Designing a minibinder for a DUF4154 domain-containing protein

The surface this binder covers, on a DUF4154 domain-containing protein from Aliivibrio, is largely helical, with hydrophobic side chains lying among arginines and flanked by polar loops. The 66-residue binder meets it with its second and third helices.

Target: MHKLWVCFVFAFSLFMTSFTLQANESDVKDHNLKAVYLFRFAFLTNWNEFIPTDKRYNFCAESLSDVSNTLKKLIDTKPDNATFIAFNVSQSSELSRCHIVYTIQKDPQKIAMLKKQMPHALLVGEGKEFIQAGGMIAFIKRNNRIKPLINIEQVTLAGLSLRSQLLSVSDIVKEETR

Starting binder: SDEELERLGNFEGKTAQEALEALIEIYRQINRRVTEEGDLTEEEGQRKADKYFFAFLDHLDELSDQ

Co-folded model of the target and the binder:
């Protein structure tokens, strides 16, 4: 009787601990929201003369990460207007086809190399350091939630523009920050 | 149907995770209506996808303001 009661209480405590762990996670995991943003960026960009001729957008992701894996899964559910391409920075054969590029690189020289190889792709990365290194859009955390930080000048230099609706939900890089 | 999309896209009372799952389902339904059923054009599908995406972001802002 007493031993069964103790086992029941211990099992109940483990169950409550599991709920606490689930309740302590972010309501949305960051990589899920980033993947949805990446997918929507293609359709919230004015591509001008660089619009894909086959109406299909190439989503290129560097490295195996939770963001890249989630984006692949999302694209696989909508195959008609999106293609997922995994790339390595040292491999150049598929890079010229990229429209959306997600990278973990923060080195200005590597970012400059990507821009040279893909002069009209939208380059997306992580943190203010990516923007400072010459990136176009970076995921940042504000008020414990993922938001885009956009350098409009860098987007314009790629021959692109972003729809005002995307700009209105994003942080914009100030031109005169020192 | 549009009624199903509006039910899914009513994010009021949803957690952020529930709203994200609803948004992904909205995208699946829009894609099916454009590609398989043919009752939406690609342009109409994208306008609907944008509508629910920005509604979802508004919902996330409301949740973080609490």
């Amino acid at each position: 009787m007493h031993k069964l009661w103790v086992c029941f209480v211990f099992a109940f405590s483990l169950f409550m601990t599991s709920f606490t762990l689930q309740a302590n996670e972010s309501d949305v995991k960051d990589h899920n929201l980033k993947a949805v943003y990446l997918f929507r960026f293609a359709f919230l960009t004015n591509w001008n003369e660089f619009i894909p001729t086959d109406k299909r957008y190439n989503f290129c992701a560097e490295s195996l990460s939770d963001v890249s894996n989630t984006l692949k899964k999302l694209i696989d559910t909508k195959p008609d207007n999106a293609t997922f391409i995994a790339f390595n920075v040292s491999q150049s054969s598929e890079l010229s086809r990229c429209h959306i590029v997600y990278t973990i690189q923060k080195d200005p020289q590597k970012i400059a190399m990507l821009k040279k190889q893909m002069p009209h792709a939208l380059l997306v990365g992580e943190g203010k350091e990516f923007i400072q290194a010459g990136g176009m859009i970076a995921f940042i955390k504000r008020n414990n939630r993922i938001k885009p930080l956009i350098n409009i000048e860098q987007v314009t230099l790629a021959g692109l523009s972003l729809r005002s609706q995307l700009l209105s939900v994003s942080d914009i890089v100030k031109e005169e920050t020192r | 149907s549009d009624e199903e999309l509006e039910r899914l896209g009513n994010f009021e009372g949803k957690t952020a995770q529930e709203a994200l799952e609803a948004l992904i389902e909205i995208y699946r339904q829009i894609n099916r209506r454009v590609t398989e059923e043919g009752d939406l054009t690609e342009e109409e599908g994208q306008r609907k996808a944008d509508k629910y995406f920005f509604a979802f972001l508004d919902h996330l802002d409301e949740l973080s303001d609490q």

Every structure and binding outcome described here is computed, not measured. Each step makes one edit to the reference, meaning the best design so far, and is compared with it.

Step 1. Relative to the reference, R28H is predicted to make the interaction neither stronger nor weaker. On binder helix 2, R28 only grazes the target's T77, whereas histidine packs against it and forms a hydrogen bond. The closer contact brings no evident benefit, and arginine stays.

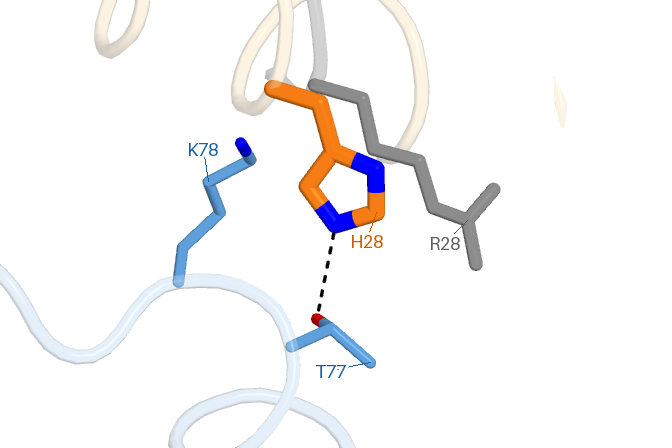
R28H beside target T77 and K78, with the old side chain gray, the new one orange and target residues blue. Here and below, any dashes link polar atoms that lie close in one sampled model; only those that persist from model to model count as bonds in the text.

Step 2. Following F53I, the complex shows greatly impaired predicted binding. F53, on binder helix 3, rests against the target's V36, Y37, R40 and L44. Isoleucine is also hydrophobic but probably cannot span this patch as a flat ring does. The variant has no reliable pose, so its contacts are unknown.

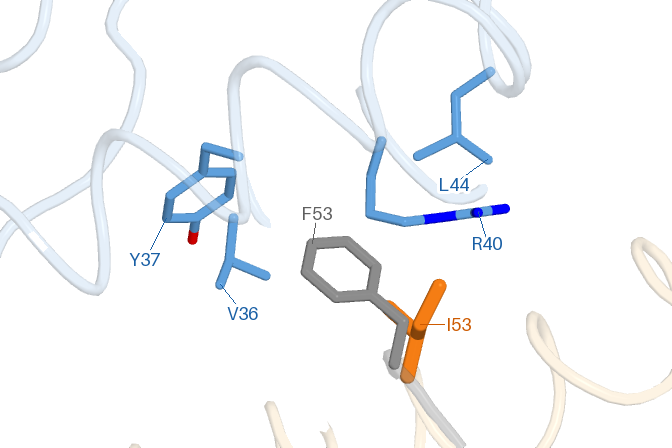
F53I, laid onto the earlier design's pose, with target V36, Y37, R40 and L44.

Step 3. F53V: a much worse binder, by prediction. Of phenylalanine's four target partners, valine keeps only R40. The binder shifts, picking up contacts along helix 2 but losing others, including the hydrogen bond from its Q46 to target R40. The ring seems to anchor the whole pose, and F53 stays.

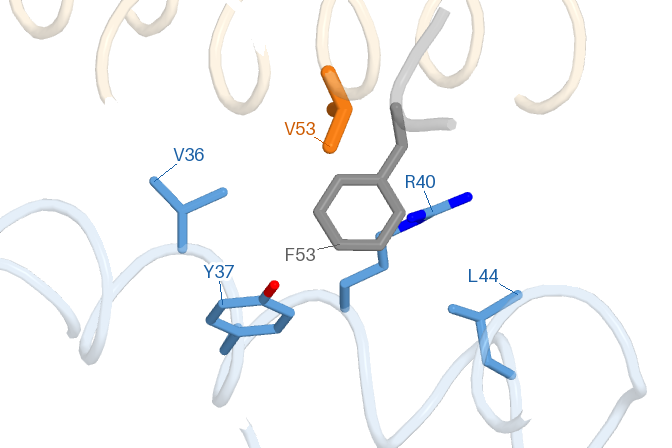
F53V with target V36, Y37, R40 and L44.

Step 4. According to the structural model, Y27F increases binding. Tyrosine on helix 2 packs against target R40, while phenylalanine reaches F39 as well. Removing the hydroxyl plausibly suits this aromatic neighbor. Elsewhere, binder E42 gains a salt bridge to target K55, and binder F56 leaves target L33. This design becomes the reference.

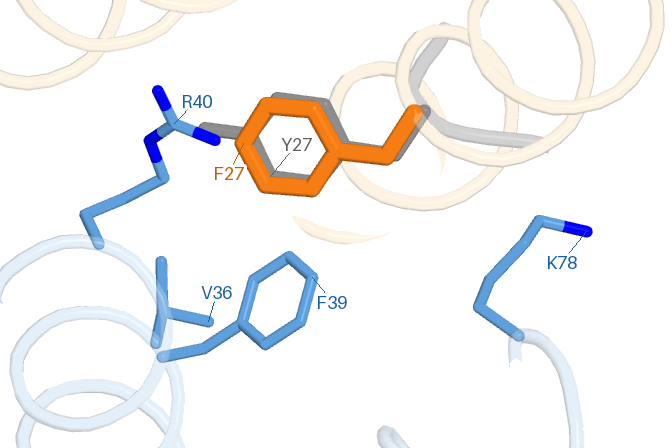
Y27F with target V36, F39, R40 and K78.

Step 5. With the edit F27E, the binder is expected to hold the target less strongly. Glutamate trades the ring's packing on target F39 and R40 for salt bridges to R40 and K78, plus packing and a backbone hydrogen bond with K78. Charge pairs must compete with water, and these apparently cannot replace the nonpolar contact. F27 stays.

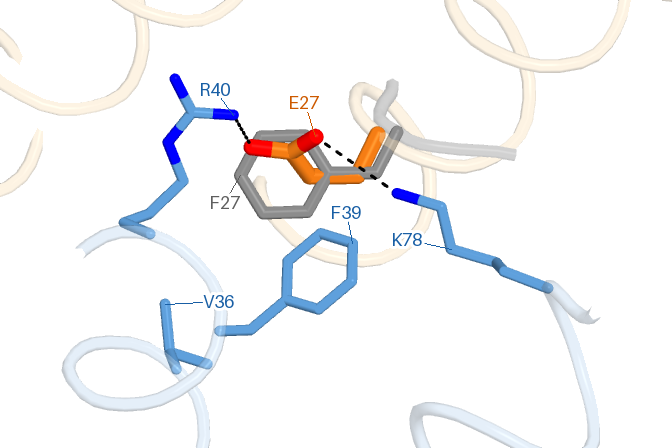
F27E with target V36, F39, R40 and K78.

Step 6. Compared with the reference, F54W weakens the modelled interaction. On helix 3, tryptophan keeps all of phenylalanine's target partners, L44, Q165, L166 and V169, and adds a hydrogen bond to Q165. The contacts do not explain the loss, though the larger ring may fit less comfortably. F54 stays.

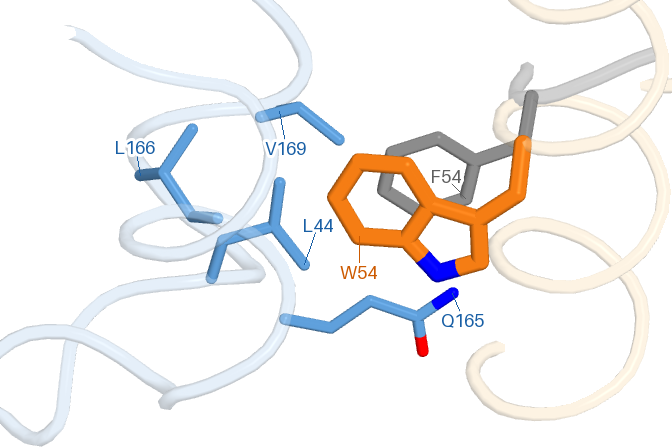
F54W with target L44, Q165, L166 and V169.

Step 7. After Q46E, the complex shows improved computed binding. Glutamine on helix 3 hydrogen-bonds to target R40 and packs on F43, whereas glutamate only brushes R40. Direct contacts cannot account for the gain, but a negative charge near that arginine may help at a distance. The new reference carries both Y27F and Q46E.

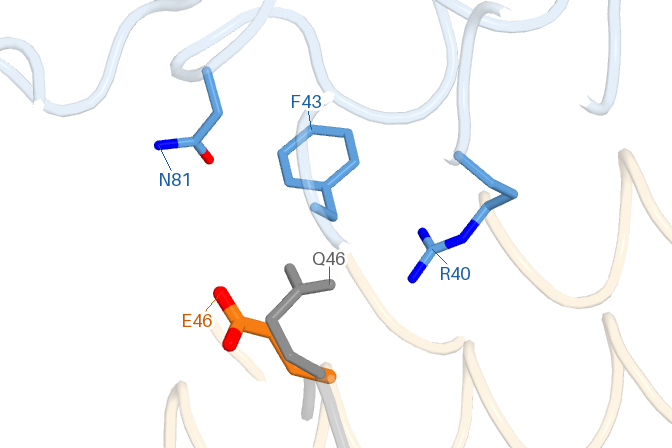
Q46E with target R40, F43 and N81.

Step 8. L20Q: a far poorer binder in the prediction. Leucine on helix 2 packs against target N32. Glutamine does so too and adds a hydrogen bond to its backbone. Leucine's nonpolar character probably matters, either at the interface or within the binder's own fold, and it is kept.

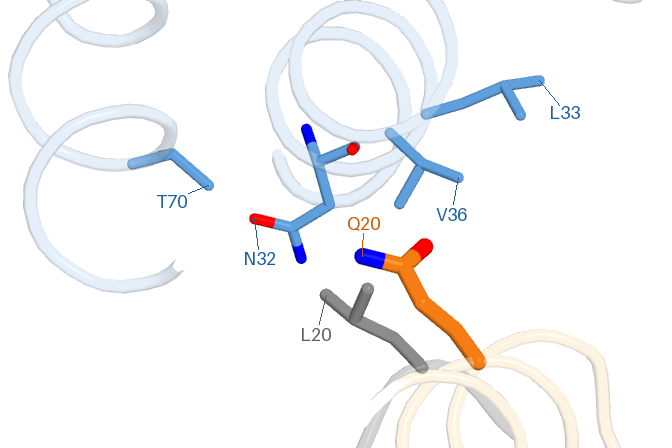
L20Q with target N32, L33, V36 and T70.

Step 9. In the model, N31H leaves binding essentially unaffected. Asparagine on helix 2 packs on target T77 and K78 and hydrogen-bonds to the T77 backbone. Histidine extends the packing to P79 and D80 and bonds to D80 instead. The exchange appears even, and the reference keeps N31.

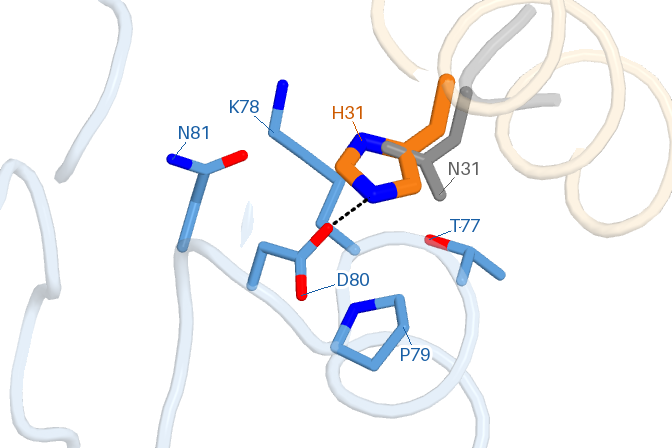
N31H with target T77, K78, P79, D80 and N81.

Step 10. If edited by R28Q, the binder is predicted to bind much less strongly. In the current reference R28 packs on target T77, and so does glutamine. However, binder F27 loses the contacts it now has with target L74 and T77, while binder F56 regains target L33. The damage may therefore be indirect.

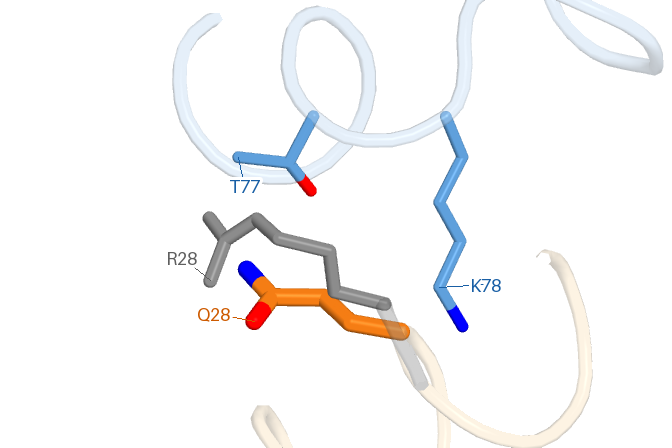
R28Q with target T77 and K78.

Step 11. Against the reference, R28I makes the predicted interaction far weaker. Isoleucine also preserves the packing on target T77, and binder F27 again slips off L74 and T77. Position 28 may influence how its neighbor sits, though the contacts leave unclear why histidine was tolerated in the starting design. R28 stays.

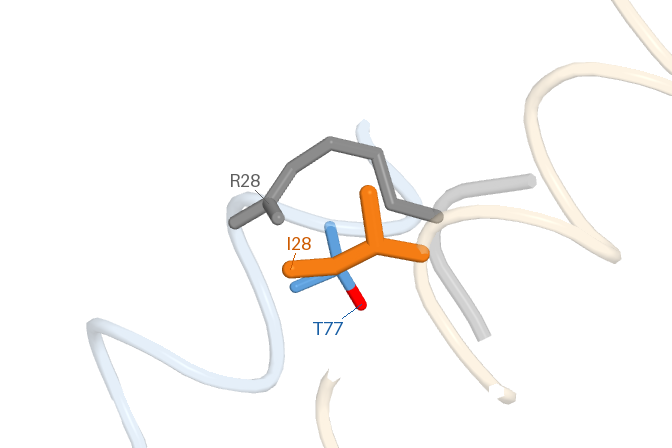
R28I with target T77.

Step 12. Following F53Y, modelled binding is impaired. Tyrosine holds target V36, R40 and L44 but loses Y37, and the adjacent binder F54 loses target L166. A ring seems to serve better here than the branched side chains did, yet the hydroxyl probably disturbs a close fit. Phenylalanine remains.

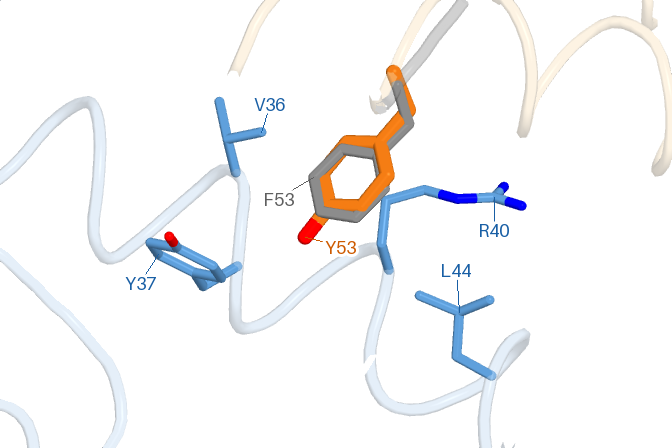
F53Y with target V36, Y37, R40 and L44.

Step 13. F27W: a worse binder, as computed. Phenylalanine touches target F39, R40, L74 and T77, and tryptophan keeps all but T77. Taken with tyrosine and glutamate, this suggests a site suited to a compact, wholly nonpolar ring, so F27 is retained.

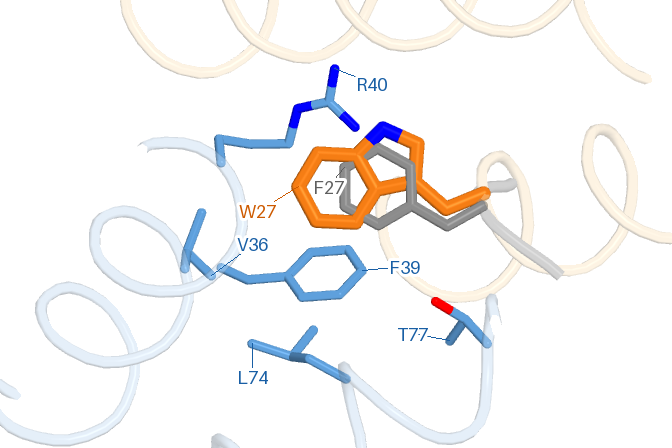
F27W with target V36, F39, R40, L74 and T77.

Step 14. The model indicates that E42Q decreases binding. Neutralizing this helix 3 residue replaces its salt bridge to target K55 with packing on N81. Binder N31 also switches its hydrogen bond from the target's T77 backbone to that of K78, and binder F27 loses L74 and T77. The charge pair may help position the binder, and E42 stays.

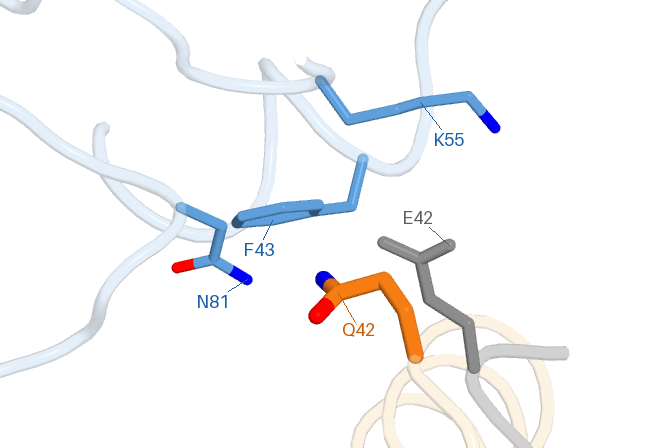
E42Q with target F43, K55 and N81.

Step 15. Given the edit T35W, the binder is expected to bind less strongly. Threonine on helix 2 hardly reaches target D80, while tryptophan packs on D80 and N81. Meanwhile binder F27 loses target L74 and T77, and binder N31 loses its hydrogen bond to T77. Bulk against this polar loop may nudge the helix out of place, and T35 is kept.

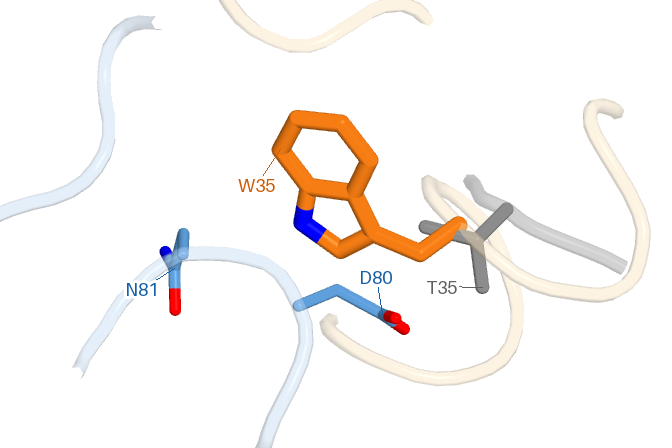
T35W with target D80 and N81.

The best design overall carries Y27F and Q46E. It is predicted to bind far better than the starting design, with a confidently modelled interface.

Final binder: SDEELERLGNFEGKTAQEALEALIEIFRQINRRVTEEGDLTEEEGERKADKYFFAFLDHLDELSDQ

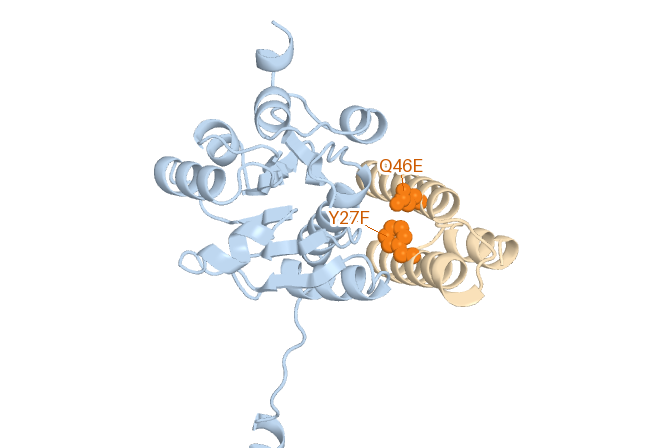
The final complex, with the target pale blue, the binder pale orange and the side chains that differ from the start as orange spheres.

For this target, the predictions favor an interface built on three binder phenylalanines: F27 against target F39, R40, L74 and T77; F53 against V36, Y37, R40 and L44; and F54 against L44, Q165, L166 and V169. They also favor leucine at binder position 20 beside target N32, and arginine at 28 beside T77, while 31 accepts asparagine or histidine. Acidic binder residues suit the nearby positive charges, with E42 paired to target K55 and E46 near R40. Binder D50 bridges target R40 and R163, though it is never varied.

The predictions disfavor tryptophan at binder positions 27, 35 and 54, tyrosine at 27 and 53, branched aliphatic side chains at 28 and 53, glutamate at 27, and glutamine at 20, 28 and 42. Extra hydrogen bonds or salt bridges do not make up for changing the well-fitted nonpolar side chains.